# Minibinder variants against phosphomevalonate dehydratase

The target is the small subunit of phosphomevalonate dehydratase from Methanocaldococcus jannaschii.

Target sequence: MELKGRSISKGIIEGIAIVSKKPFSFLGGVDEEGNIIDKDSDLYGQSLKGKIFVFPYGRGSTVGSYVIYGLAKRGILKGIVNKECEPIVATGAILGGIPLVDKIDIEEIKTGDRIVVDGNTGVVKILNK

Starting binder sequence: GVDYTEVPYEELTPAQRKQNRRIMVREMKARAKTDPIAREFIEALIEFAAEGAGDTEFLGIDLDQ

This is the structural model for those sequences.
Amino acid sequence: MELKGRSISKGIIEGIAIVSKKPFSFLGGVDEEGNIIDKDSDLYGQSLKGKIFVFPYGRGSTVGSYVIYGLAKRGILKGIVNKECEPIVATGAILGGIPLVDKIDIEEIKTGDRIVVDGNTGVVKILNK
Amino acid sequence: GVDYTEVPYEELTPAQRKQNRRIMVREMKARAKTDPIAREFIEALIEFAAEGAGDTEFLGIDLDQ
Repeated sequence: MELKGRSISKGIIEGIAIVSKKPFSFLGGVDEEGNIIDKDSDLYGQSLKGKIFVFPYGRGSTVGSYVIYGLAKRGILKGIVNKECEPIVATGAILGGIPLVDKIDIEEIKTGDRIVVDGNTGVVKILNK
Repeated sequence: GVDYTEVPYEELTPAQRKQNRRIMVREMKARAKTDPIAREFIEALIEFAAEGAGDTEFLGIDLDQ
């Protein structure tokens, strides 16, 4: 299945999706190792490590950019897919060097799906569908 | 200042969006004083802006804040 969205951060990555149905705050929501520590998250206790993170939009802080940057530079967070991206998350992904595509119907993606995020074309492919 | 990070971005006015960007730069500069990752981030942001890449309708990065 192919989903067409908007390219925010360039690059191509294939990986396993981890999907939140709720807006996510990187500041206070995830630790330096990529563990989700926000008890109100629908992904609490899971890890972003090695994953493509799929969520509606960022919330809660203007400084979530550097948290994303740190996770990306350490090779923990591999890519992002959003329903609607905003400049805070976008800047973190761009400077961190990970692909980001938004304007995606993220309800089509389930945790555990193998997906390709093409940040050069704005296409997200779900390989096991 | 007051930020607007709990409301969906598409629901913000242009003024609210500008306020969020100003707060982001200010808060990031403050954190860079003690946090090495924030320092790396702001240094990368400066270089990114110096290349002219961040001055887009969407990003609107302004380092004079």

All structures and binding effects described here are computed predictions, not measurements.

1. Is the starting binder improved by E10G/M24Q/F41A/A44I? It appears not; predicted binding worsens. On the binder, Gly10 removes a like charge near target Glu84, Gln24 keeps methionine's contacts with target Thr62 and Ile88, and Ile44 reaches target Thr91, Ile94 and Leu95. Ala41 gives up phenylalanine's broad contact around target Tyr66 and Tyr69, and the pose shifts. No single edit can be blamed, and the starting design remains the parent.

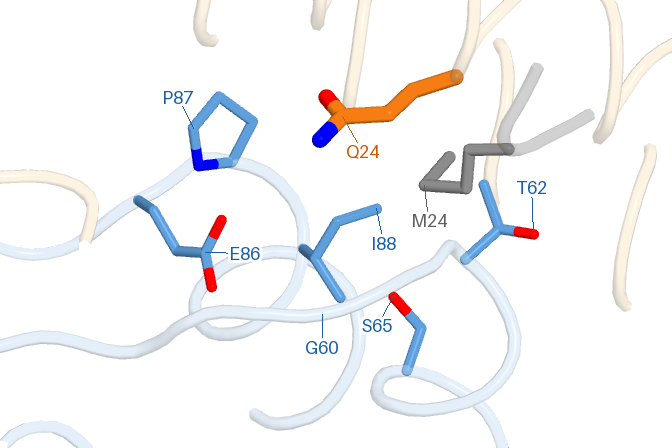
M24Q beside target Thr62 and Ile88, with the old side chain gray, the new one orange and target residues blue. These views use one predicted model apiece and draw its polar contacts as dashes; the text goes by what most predictions agree on, which may be fewer bonds.

2. Is T5S/E6K/N20Q/F41A favourable or unfavourable for binding? Neither; it looks neutral in the prediction. The binder docks differently: its residues 5 and 6 leave target Gly60 and Arg59 for Arg74, while its Gln20 hydrogen-bonds to target Tyr66. The new contacts may offset those lost. The parent is retained.

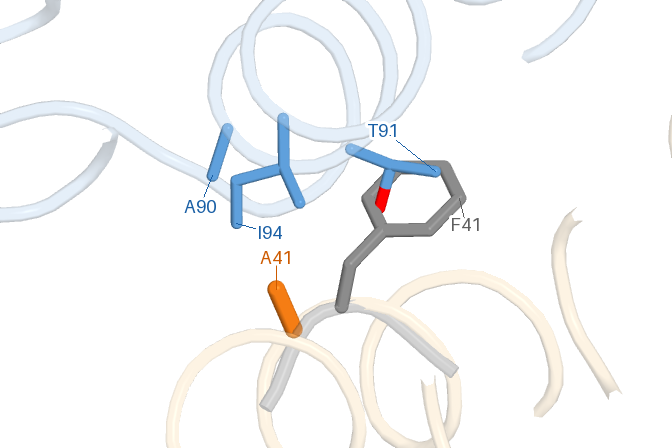
F41A near target Ala90, Thr91 and Ile94, with the old binder laid onto the new pose.

3. Is the E10G/M24Q/A44I/L45Y variant likely to gain or lose affinity? It is predicted to gain a great deal, and becomes the parent. In the binder's second helix, Leu45 lies against target Leu95, whereas Tyr45 meets target Pro87 and Ile88, and Ile44 now covers target Thr91, Ile94 and Leu95. The pose shifts, and binder Tyr9 forms a backbone hydrogen bond with target Gly58. Fuller coverage of this largely nonpolar surface plausibly helps, though this comparison cannot divide the credit.

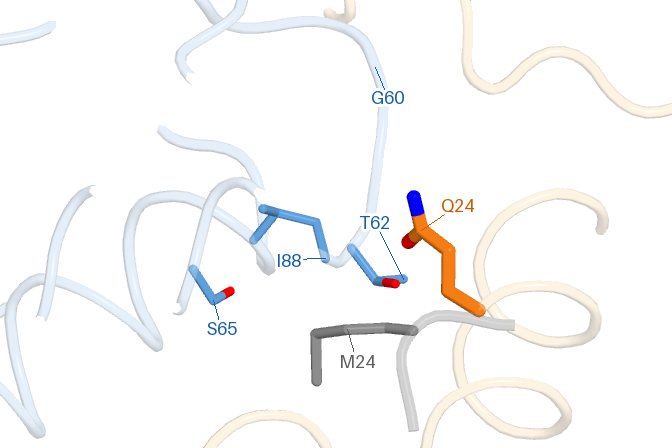
M24Q with target Gly60, Thr62, Ser65 and Ile88.

4. Gain, loss or no change from P8L? A large predicted loss. Binder Pro8 rests against target Pro23 and Tyr57, while leucine only grazes target Arg59. The surrounding binder loop loses its backbone hydrogen bonds to target Gly58 and Gly60, suggesting that proline's rigid ring holds it in shape. Pro8 stays.

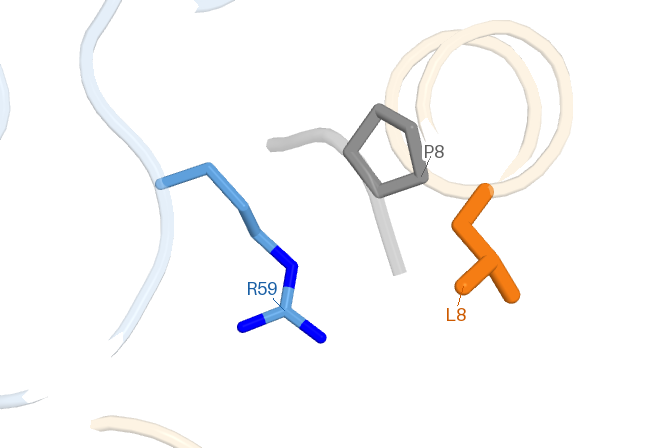
P8L near target Arg59, with the old binder laid onto the new pose.

5. Does Q24V make this a better or a worse binder? A far worse one, as modelled. Valine, in the binder's first helix, still touches target Thr62 and Ile88, so its own contacts do not explain the drop. Nearby, binder Met28 loses target Thr62 and binder Arg31 loses target Tyr66; the short, branched side chain may seat the helix differently. Gln24 stays.

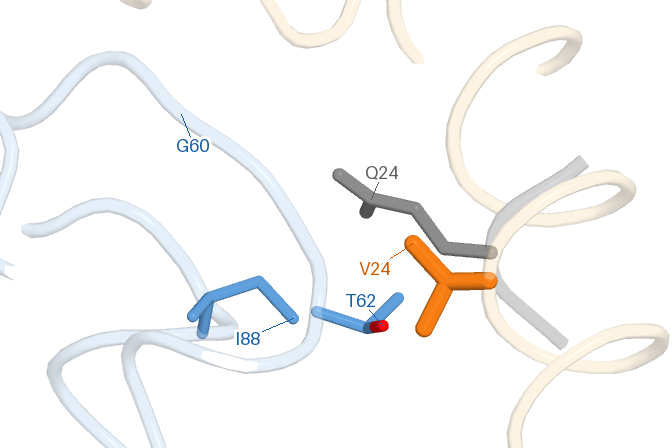
Q24V with target Gly60, Thr62 and Ile88.

6. Is the parent improved by F41A? It appears so; predicted binding strengthens, and the edit is kept. Phe41, in the binder's second helix, contacts target Ser65, Tyr66, Tyr69, Thr91 and Leu95, a surface alanine scarcely reaches. Binder Ala38 now meets target Tyr66, so less bulk may let the helix settle. This design differs from the trial 1 variant only by L45Y, which points to an important role for binder Tyr45.

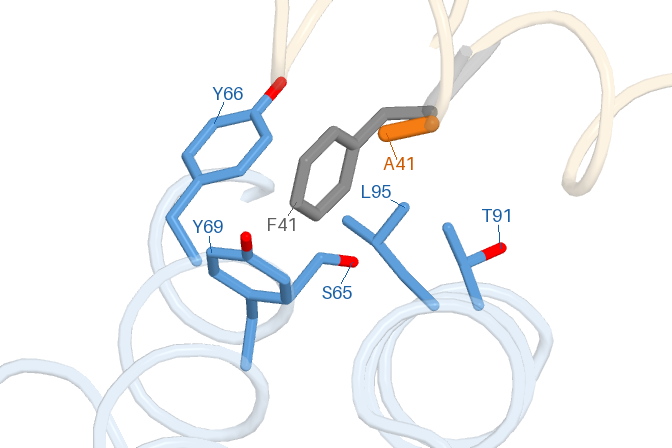
F41A facing target Tyr66, Tyr69, Thr91 and Leu95.

7. Is Q24F favourable or unfavourable for binding? Strongly unfavourable, by prediction, and it is dropped. Binder Gln24 fits against target Thr62 and Ile88, but the phenylalanine variant cannot be placed reliably on the target. The ring may be too bulky for that site, although there are no trustworthy contacts to confirm it.

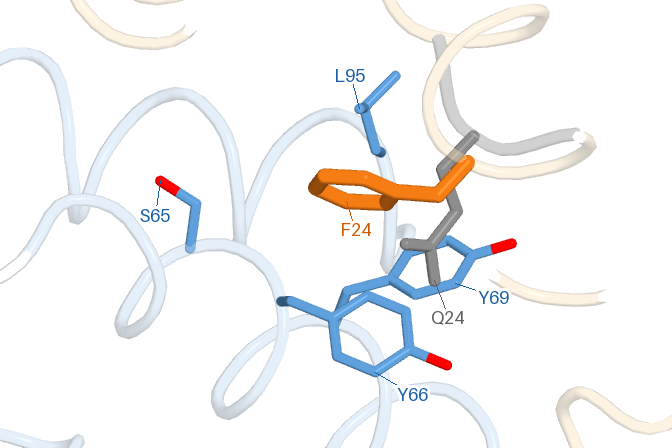
Q24F with target Tyr66, Tyr69 and Leu95, the old binder laid onto the new pose.

8. Is the T5L variant likely to gain or lose affinity? Likely neither; predicted affinity holds. Both residues at this binder loop position hydrogen-bond to target Gly60 through the backbone, which needs no particular side chain. The salt bridge from binder Glu6 to target Arg59 disappears at no evident cost. The parent is unchanged.

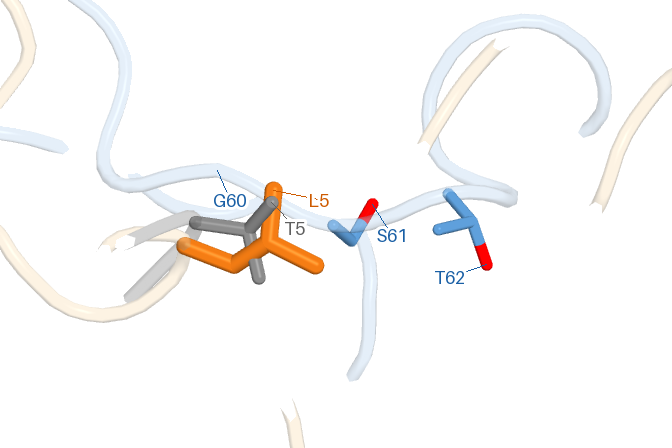
T5L beside target Gly60, Ser61 and Thr62.

9. Gain, loss or no change from G52D? A slight predicted gain, and this variant becomes the parent. Gly52, in the binder's second helix, has no consistent contact with the target, whereas aspartate forms a salt bridge with target Arg6. The added charge pair probably accounts for the small benefit.

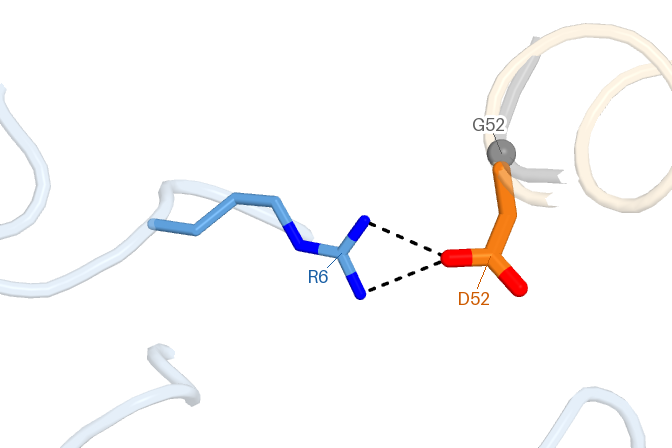
G52D with target Arg6.

10. Does E6S/V7Y/A41W/D52Q give a better or a worse binder? A much worse one, by prediction, so the parent stands. Binder Ser6 loses the salt bridge to target Arg59, and binder Gln52 replaces the one to target Arg6 with a hydrogen bond. Binder Tyr7 makes little contact. Binder Trp41 puts bulk back against target Tyr66 and Tyr69, which lose their contacts with binder Ala38 and Ile37. Crowding would agree with trial 6, but it is not isolated here.

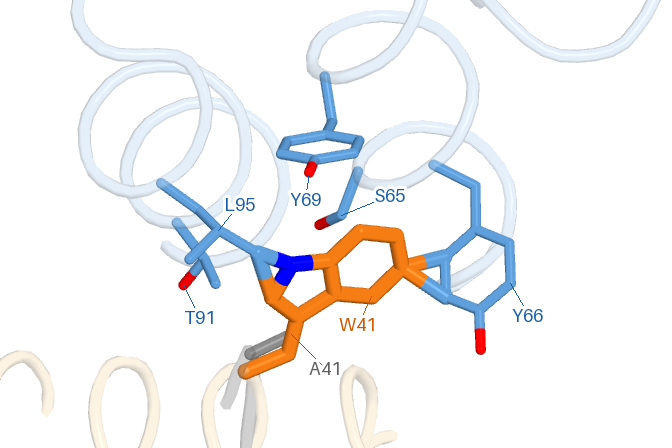
A41W facing target Ser65, Tyr66, Tyr69 and Leu95.

11. Is the parent improved by F48R? It appears not; modelled binding worsens. Phe48, in the binder's second helix, covers the nonpolar target residues Ile8, Pro87 and Ala90. Arginine touches target Ile8 and Ile94 but brings a positive charge close to target Arg6. Repulsion and a poorer hydrophobic fit may both contribute. Phe48 stays.

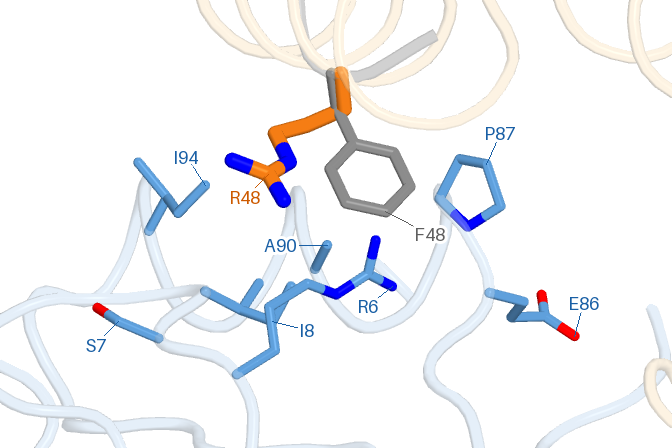
F48R among target Arg6, Ile8, Pro87, Ala90 and Ile94.

12. Is T5D/G10Q/A41F/Y45F favourable or unfavourable for binding? Highly unfavourable, as computed, and none is kept. Binder Asp5 lacks the backbone bond to target Gly60, though binder Tyr4 gains one, and binder Gln10 hydrogen-bonds to target Tyr57. Binder Phe45 keeps tyrosine's contacts with target Pro87 and Ile88 without the hydroxyl. Restoring binder Phe41 reverses a helpful edit, which may explain part of the loss.

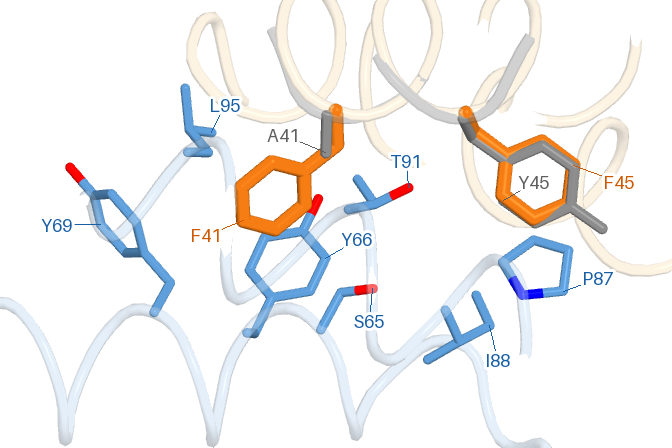
A41F/Y45F with target Tyr66, Tyr69, Pro87 and Ile88.

13. Is the T5Q variant likely to gain or lose affinity? Likely neither; affinity is expected to hold, and the parent is retained. Binder Gln5 preserves the backbone bond to target Gly60 and adds contact with target Ser61. As with leucine, the side chain seems to matter little.

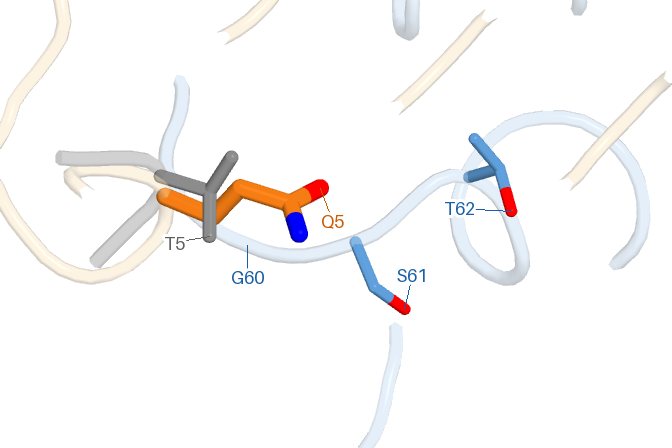
T5Q beside target Gly60, Ser61 and Thr62.

14. Gain, loss or no change from T5S/A38M/I44Q/D52W? A large predicted loss, so all are dropped. Binder Ser5 and Met38 keep their predecessors' target partners, Gly60 and Tyr66. Binder Gln44 sets a polar amide against target Thr91 and Ile94 and loses target Leu95, while binder Trp52 touches target Arg6 without a salt bridge. Poorer nonpolar packing and the missing charge pair are plausible causes, but cannot be separated.

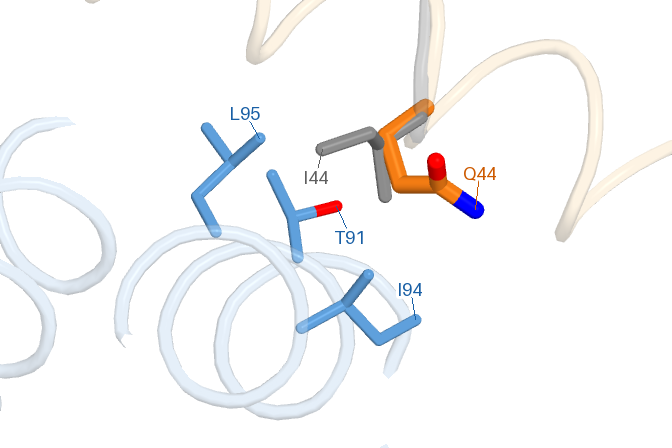
I44Q facing target Thr91, Ile94 and Leu95.

15. Does D3N/E6K/V7T/G10N make a better or a worse binder? Neither; predicted binding stays comparable, and the parent stands. In the binder's loop, Asn3 and Thr7 remain largely out of contact, Asn10 leans on target Tyr57, and Lys6 gives up the salt bridge to target Arg59. As in trial 8, that bridge seems dispensable.

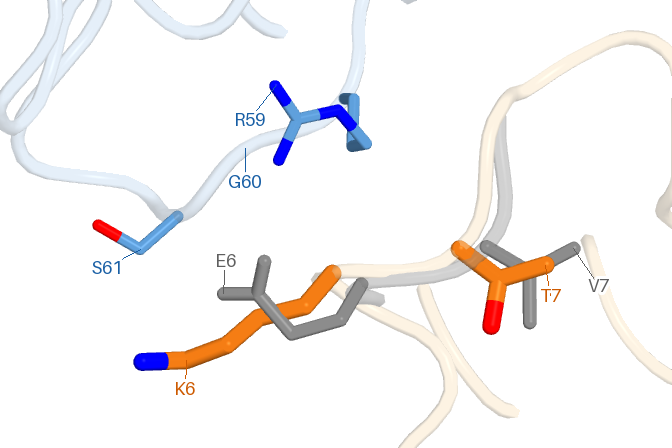
E6K/V7T near target Arg59, Gly60 and Ser61.

16. Is the parent improved by T5D/Q24F/Y45F/F48Q? It appears not; predicted binding worsens sharply, and the edits are discarded. The binder takes a different pose, with its Asp5 at target Arg74 and its residue 24 moving from target Thr62 and Ile88 to the surface around target Tyr66 and Tyr69. Binder Phe45 still meets target Pro87 and Ile88, but binder Gln48 loses target Ile8 and Ala90. Q24F is damaging alone and probably contributes here.

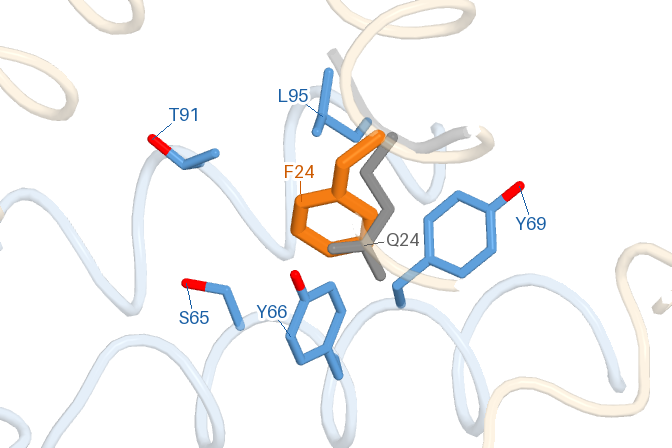
Q24F near target Ser65, Tyr66, Tyr69 and Leu95, with the old binder laid onto the new pose.

The best design overall is the trial 9 variant, which carries E10G/M24Q/F41A/A44I/L45Y/G52D. It is predicted to bind far better than the start, with a confidently modelled interface.

Its sequence: GVDYTEVPYGELTPAQRKQNRRIQVREMKARAKTDPIAREAIEIYIEFAAEDAGDTEFLGIDLDQ

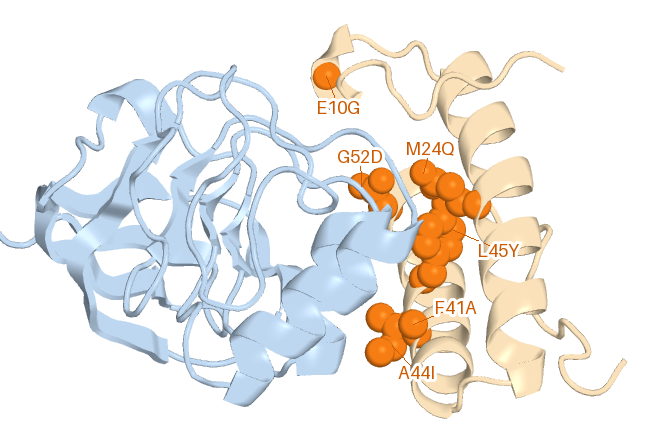
The whole final complex, with the target pale blue, the binder pale orange and side chains that differ from the start as orange spheres.

The predictions favour a binder whose second helix covers the target's nonpolar surface: aliphatic Ile44 on target Thr91, Ile94 and Leu95, Tyr45 on target Pro87 and Ile88, and aromatic Phe48 on target Ile8, Pro87 and Ala90. Alongside these, they prefer a small residue at binder position 41 and, slightly, an acidic one at 52 facing target Arg6. In the first helix, glutamine at binder position 24 suits target Thr62 and Ile88. In the binder's loop, they favour Pro8 against target Pro23 and Tyr57, with backbone bonds to target Gly58 and Gly60, while the side chains at binder positions 5 and 6 appear tolerant of change. The binder edits they warn against are leucine at 8, valine or phenylalanine at 24, a bulky ring at 41, and arginine at 48 beside target Arg6.